# Replacements in a nanobody against a Flavobacteriales acyl-CoA thioesterase

The surface covered by this nanobody lay mainly on a helix and the following loop near the C-terminus of an acyl-CoA thioesterase from a Flavobacteriales bacterium. Every structure here, and every gain, loss or tie, was computed rather than measured.

Target sequence: MNRYKYHTAVEIRFSDIDSLGHVNNAVYLTYMENARFRFFEETFGRAINWETEGLIVARAEVNYVKPVYLKDTLVVYTGITRIGRSSFDIGYTLVVKREGKEVEVANGTTVLVCYSYADQRSIPIPDHWLPKLNMFEGVLAE

Starting nanobody: QVQLQESGGGLVQAGGSLRLSCAASGSIPSDALMGWYRQAPGKQREFVAISGRRRILYAGSVKGRFTISRDNAKNTVYLQMNSLEPEDTAVYYCNVLTPYGEYWGQGTQVTVSA

In silico complex, binder last:
Amino acid sequence: MNRYKYHTAVEIRFSDIDSLGHVNNAVYLTYMENARFRFFEETFGRAINWETEGLIVARAEVNYVKPVYLKDTLVVYTGITRIGRSSFDIGYTLVVKREGKEVEVANGTTVLVCYSYADQRSIPIPDHWLPKLNMFEGVLAE
Amino acid sequence: QVQLQESGGGLVQAGGSLRLSCAASGSIPSDALMGWYRQAPGKQREFVAISGRRRILYAGSVKGRFTISRDNAKNTVYLQMNSLEPEDTAVYYCNVLTPYGEYWGQGTQVTVSA
């Protein structure tokens, strides 16, 4: 599994659970989104002006490895896996702690496109984002 | 502690070239990135170029004109600046970037006359 450098806990809610006692597959995307926002907040902070600099999710991919249950403690590892001209990819590894060990329950990728709302089009990655994206590209926890 | 020493700044006419050097001393973390920023009078310090672990990245305004290179044996990073414009006038700072913080040089002045 890819243990990206950044990670955060993500809350599992009762409403996430289907009638069979497992987290609904569509909710994994919400866990990834929560982790992505925390990653940006903690690594980019005030460097991003959300009023003028936007991100659009162009594609999301999830591989479901094992079921997730309400009692699990969910942690999402988040990192940069590709930097393009107007887009970059975020990788996710979702793990739970079971019997004192981390168990991979899912992994995924989102493609994010830099977007100008003023111009209503994709734009190159803003220059002031580049050092932080570069710092986290391909960086794994030891 | 990392200490950074820039050199190579100066006065040059528009269209000219300069090469900046930055030598690092002290312990540099193996995962550290080396790069260049600049600050023009009355403006915020801005990113110029970084020699990353997997790839080199440039600010849009310098791409195609500036080239960063790194000599890991000498802990030295270079910035070759070609086709200089008056808007490139700034103090250029060497930077070492880690996940835990940054180290800065004292800066070297670059002045591009029309």

Numbering runs sequentially along each chain, without an antibody numbering scheme. Replacements were always in the nanobody, and each variant was compared with the parent, the best design up to then.

Variant 1. The replacement p.Pro99Ile changed CDR3 of the starting design, which had no reliable docking position and so no assignable contacts. Under this replacement, predicted affinity hardly moved. The variant could not be placed reliably either, and the parent stayed.

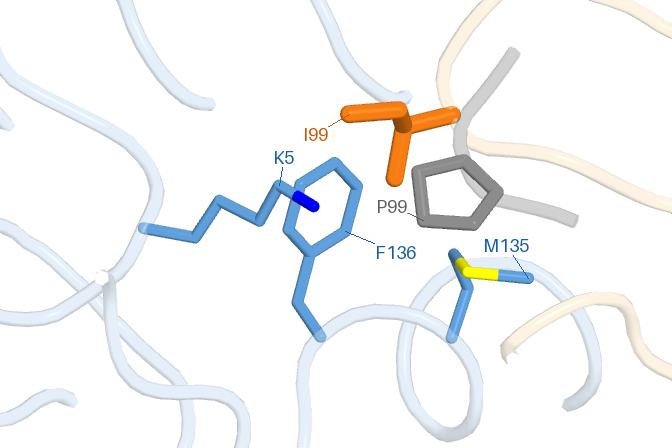
Nanobody p.Pro99Ile with target Lys5, Met135 and Phe136, showing the old side chain in gray, the new in orange and target residues in blue. Dashes in these pictures mark polar contacts in a single prediction; only those that persist from model to model count as bonds in the text.

Variant 2. In CDR2, p.Leu57Asn replaced a leucine whose contacts were likewise unknown. Predicted recognition of the target was better, and this became the parent. The nanobody now had a defined position, with Asn57 against target Leu130 and hydrogen-bonded to target Asn134. That bond, which a leucine side chain cannot make, probably helped anchor it.

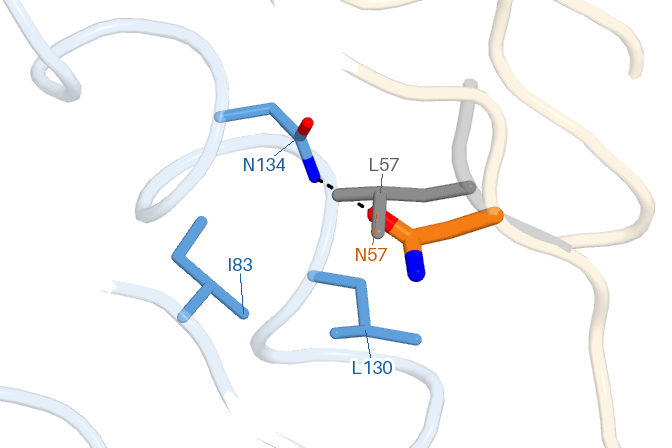
Nanobody p.Leu57Asn with target Ile83, Leu130 and Asn134.

Variant 3. The pair p.Asn57His/p.Pro99Glu changed that asparagine and a proline resting on target Lys5 and Met135. In the model, it left the nanobody far worse at binding, with no dependable placement, and was dropped. Histidine may have been too bulky, or glutamate unwelcome beside methionine; their effects could not be separated.

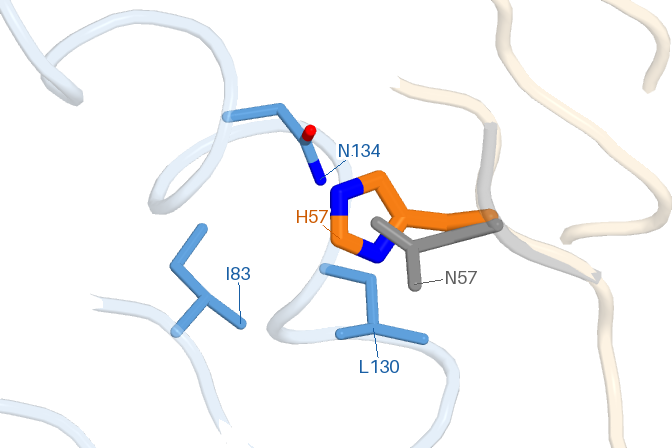
Nanobody p.Asn57His, overlaid on the parent's pose, with target Ile83, Leu130 and Asn134.

Variant 4. Next came p.Gly52Lys/p.Arg54Thr in CDR2, where Gly52 grazed target Asn134 and Arg54 lay against target Glu137. The pair badly hurt predicted binding and was discarded. Docking became uncertain, perhaps because lysine crowded the glycine's site or threonine lacked arginine's reach and charge.

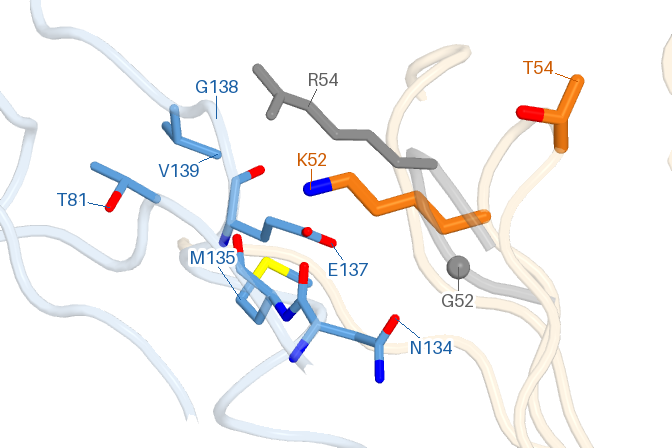
Nanobody p.Gly52Lys/p.Arg54Thr, overlaid on the parent's pose, with target Thr81, Asn134, Met135, Glu137, Gly138 and Val139.

Variant 5. On its own, p.Arg54Lys altered the same neighbor of target Glu137. Computed affinity stayed about level, and arginine was retained. Lys54 touched target Gly138 instead, suggesting that either long, positive side chain could lie along this loop.

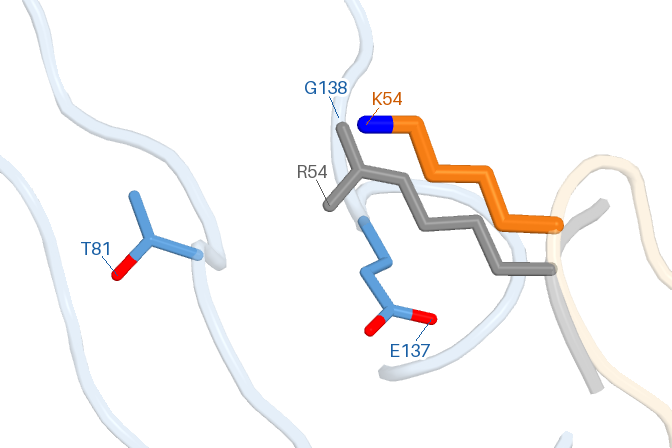
Nanobody p.Arg54Lys with target Thr81, Glu137 and Gly138.

Variant 6. In CDR1, p.Leu33Val shortened a side chain nestled against target Asn134 and Met135. Predicted recognition was far poorer, so leucine stayed. The variant had no trustworthy position; valine, though also hydrophobic, probably could not reach the helix as leucine did.

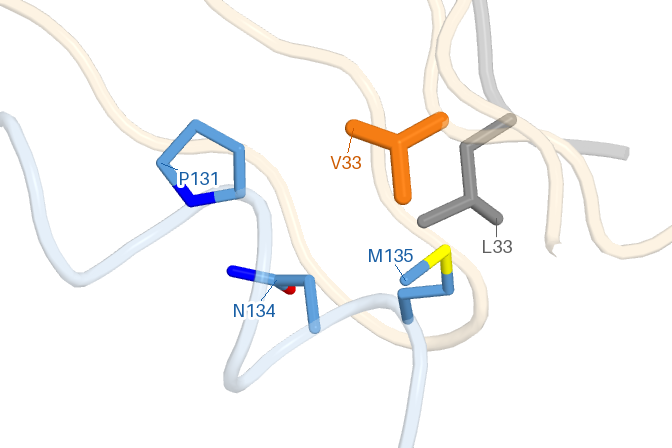
Nanobody p.Leu33Val with target Pro131, Asn134 and Met135.

Variant 7. The pair p.Asn57Ser/p.Pro99Ile revisited the residues facing target Leu130 and Asn134, and target Lys5 and Met135, respectively. In the model, it left the nanobody far better at binding, and both replacements were carried forward. Ser57 kept the same partners and the hydrogen bond to Asn134, while Ile99 kept proline's partners. A snugger fit was plausible, but neither replacement could be credited alone: isoleucine's earlier tie came in a design without a settled position.

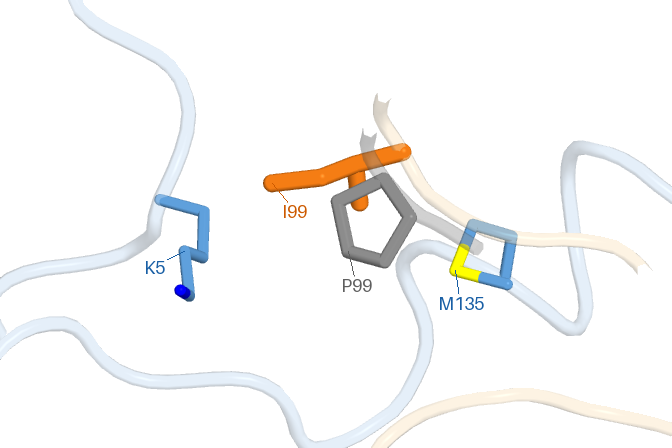
Nanobody p.Pro99Ile with target Lys5 and Met135.

Variant 8. The replacement p.Gly101Asn added a side chain at a CDR3 position with no lasting hold on the target. It made little difference to predicted binding and was not kept. Asn101 found no consistent partner either, which probably explained the tie.

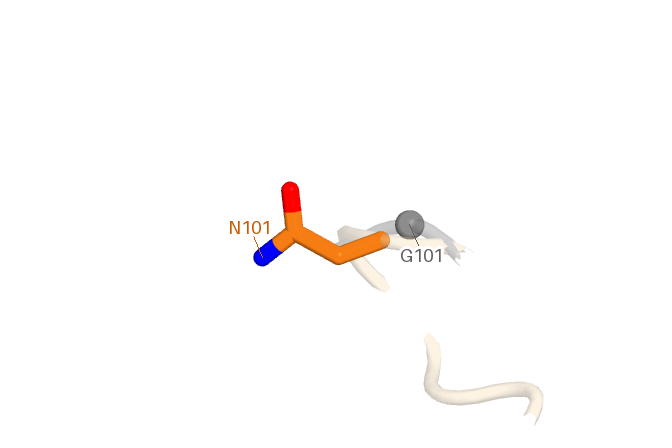
Nanobody p.Gly101Asn, with no target residue near enough to draw.

Variant 9. In CDR2, p.Ala59Ile enlarged a residue touching target Asp127. Predicted affinity moved downward, and alanine stayed. Ile59 met the same aspartate, where extra hydrophobic bulk may have suited a charged neighbor poorly.

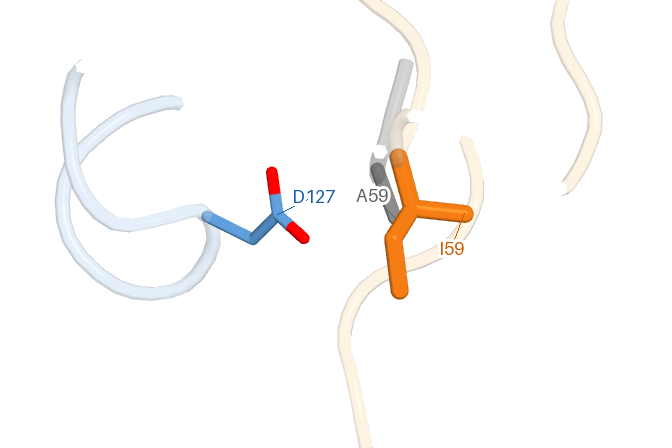
Nanobody p.Ala59Ile with target Asp127.

Variant 10. The replacement p.Arg55Lys changed a CDR2 arginine that leaned on target Ile83, hydrogen-bonded to its backbone and formed a salt bridge with target Glu137. Computed recognition was far poorer, and the parent stood. Lys55 preserved the Ile83 interactions but lost the salt bridge. Arginine's longer side chain and broad guanidinium group were probably needed to span both sites.

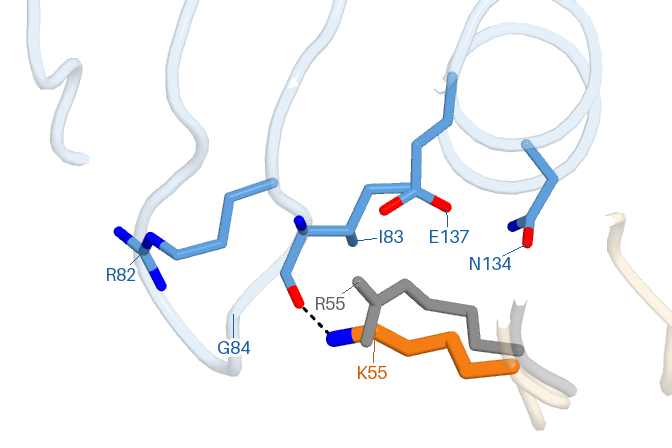
Nanobody p.Arg55Lys with target Arg82, Ile83, Gly84, Asn134 and Glu137.

Variant 11. With p.Gly52Ser, a small side chain appeared where glycine had just brushed target Asn134. The model suggested a worse binder, so glycine remained. Ser52 still only brushed Asn134, but nanobody Arg53 lost its hydrogen bond to the backbone of target Met135, while nanobody Arg55 gained contact with Asn134. Even this small addition may have shifted CDR2.

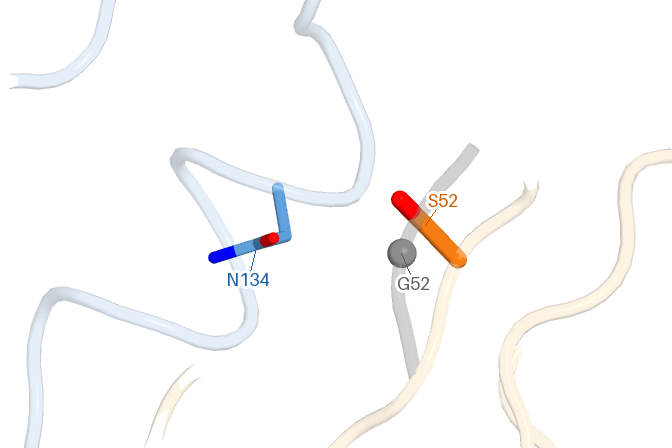
Nanobody p.Gly52Ser with target Asn134.

Variant 12. The replacement p.Leu33Phe put an aromatic ring where leucine met target Asn134 and Met135. It severely hurt predicted binding and was set aside. No reliable docking position remained. Together with the valine result, this suggested a space closely matched to leucine's size and shape.

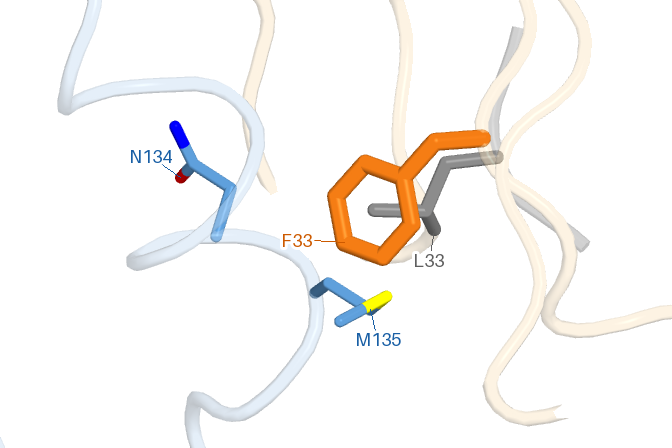
Nanobody p.Leu33Phe with target Asn134 and Met135.

Variant 13. In CDR2, p.Ile56Glu introduced a negative charge at a position without persistent target contact. Predicted affinity moved upward, and the variant became the parent. Glu56 had no steady partner on the target either, so contacts did not explain the gain. An indirect effect on this arginine-rich loop was one possibility.

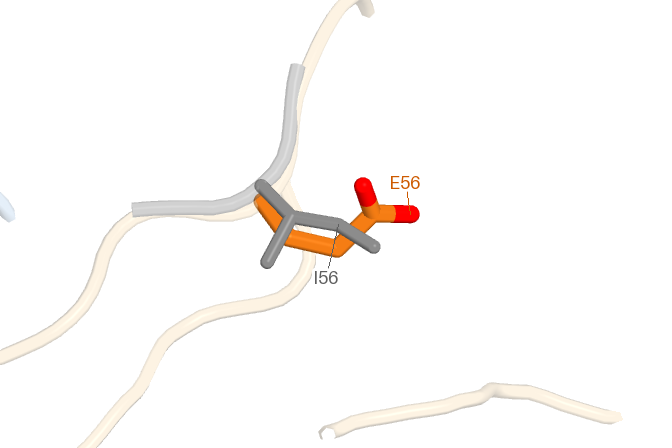
Nanobody p.Ile56Glu, with no target residue near enough to draw.

Variant 14. The replacement p.Gly101Asn returned in the new parent, where glycine still had no regular target partner. Predicted recognition was intact but no better, and glycine stayed. Asn101 again made no stable contact. Nanobody Arg53 gained a hydrogen bond to the backbone of target Glu137, without evident benefit.

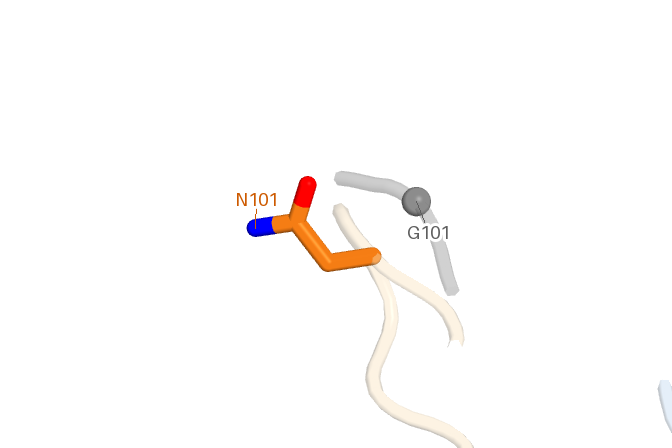
Nanobody p.Gly101Asn, with no target residue close enough to show.

Variant 15. Next door, p.Tyr100Arg replaced a CDR3 tyrosine that did not consistently touch the target. In the model, the nanobody bound about as well as before, and the parent was unchanged. Arg100 also stayed uninvolved, suggesting that this position lay outside the working interface.

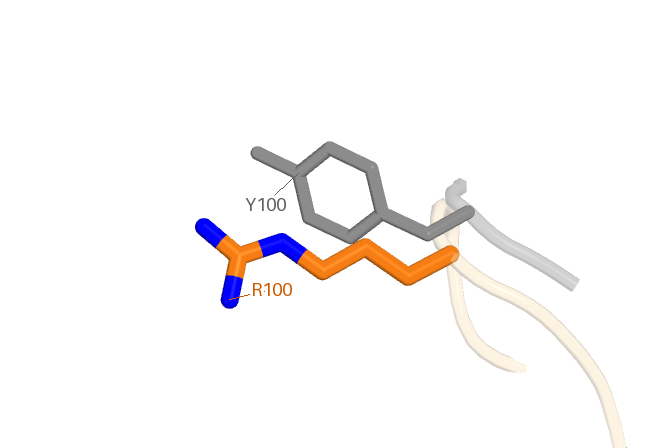
Nanobody p.Tyr100Arg, with no target residue near enough to draw.

Variant 16. The replacement p.Ser57Thr added a methyl group to the serine that touched target Leu130 and hydrogen-bonded to target Asn134. It hurt predicted binding, so serine remained. Thr57 kept both interactions, but nanobody Arg55 lost its packing against target Ile83, while nanobody Arg54 gained a salt bridge to target Glu137. The branched side chain may have nudged the loop, at a cost the new bridge did not repay.

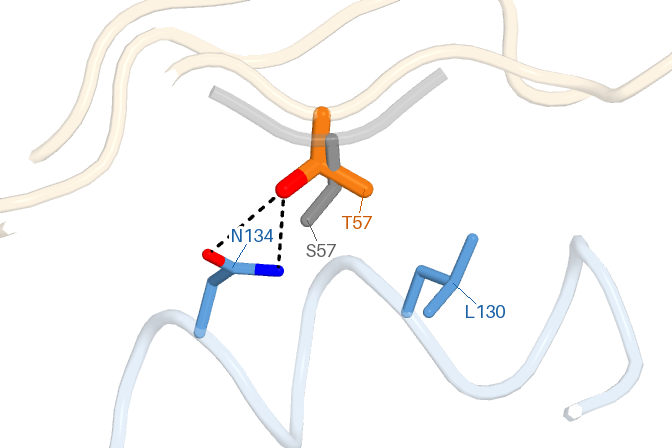
Nanobody p.Ser57Thr with target Leu130 and Asn134.

Variant 17. The replacement p.Leu33Phe was repeated in the current parent, whose leucine still lay against target Asn134 and Met135. Predicted affinity fell sharply, and leucine was kept. The nanobody again could not be placed with confidence, consistent with a ring too large for the site.

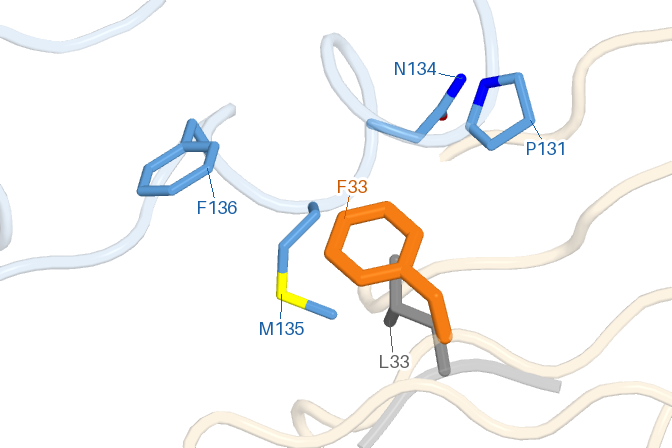
Nanobody p.Leu33Phe, overlaid on the parent's pose, with target Pro131, Asn134, Met135 and Phe136.

The best design overall was variant 13, carrying p.Ile56Glu/p.Leu57Ser/p.Pro99Ile relative to the start. It was predicted to bind far better than the starting nanobody, through a confidently modelled interface.

Final nanobody: QVQLQESGGGLVQAGGSLRLSCAASGSIPSDALMGWYRQAPGKQREFVAISGRRRESYAGSVKGRFTISRDNAKNTVYLQMNSLEPEDTAVYYCNVLTIYGEYWGQGTQVTVSA

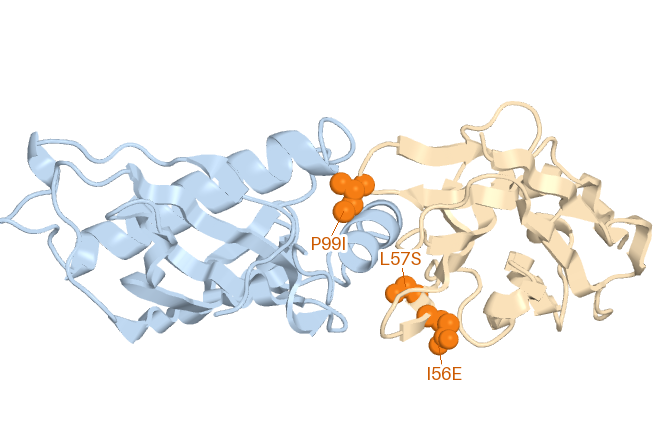
The final complex, with the target in pale blue, the nanobody in pale orange and side chains differing from the start as orange spheres.

Against this target, the predictions favored hydrophobic side chains along the helix. Nanobody Leu33 fitted against target Asn134 and Met135, and nanobody Ile99 against target Lys5, Met135 and Phe136. Nanobody Phe47, Ile50 and Leu97 surrounded target Pro131, although they were never varied.

Polar anchors complemented this packing. The predictions favored a small, unbranched hydrogen-bonding residue at nanobody position 57, facing target Asn134, and arginine at 55, linking target Ile83 and Glu137. Either arginine or lysine served at 54. Nanobody Arg53 bonded to the backbone of target Met135, and the backbone of nanobody Gly60 to target Asp127, both also untested. Glutamate was preferred to isoleucine at 56 for unclear reasons, while the replacements at 100 and 101 mattered little.

The predictions argued against shrinking or enlarging nanobody Leu33, giving Gly52 a side chain, exchanging Arg55 for lysine, placing leucine or threonine at 57, and adding hydrophobic bulk at Ala59.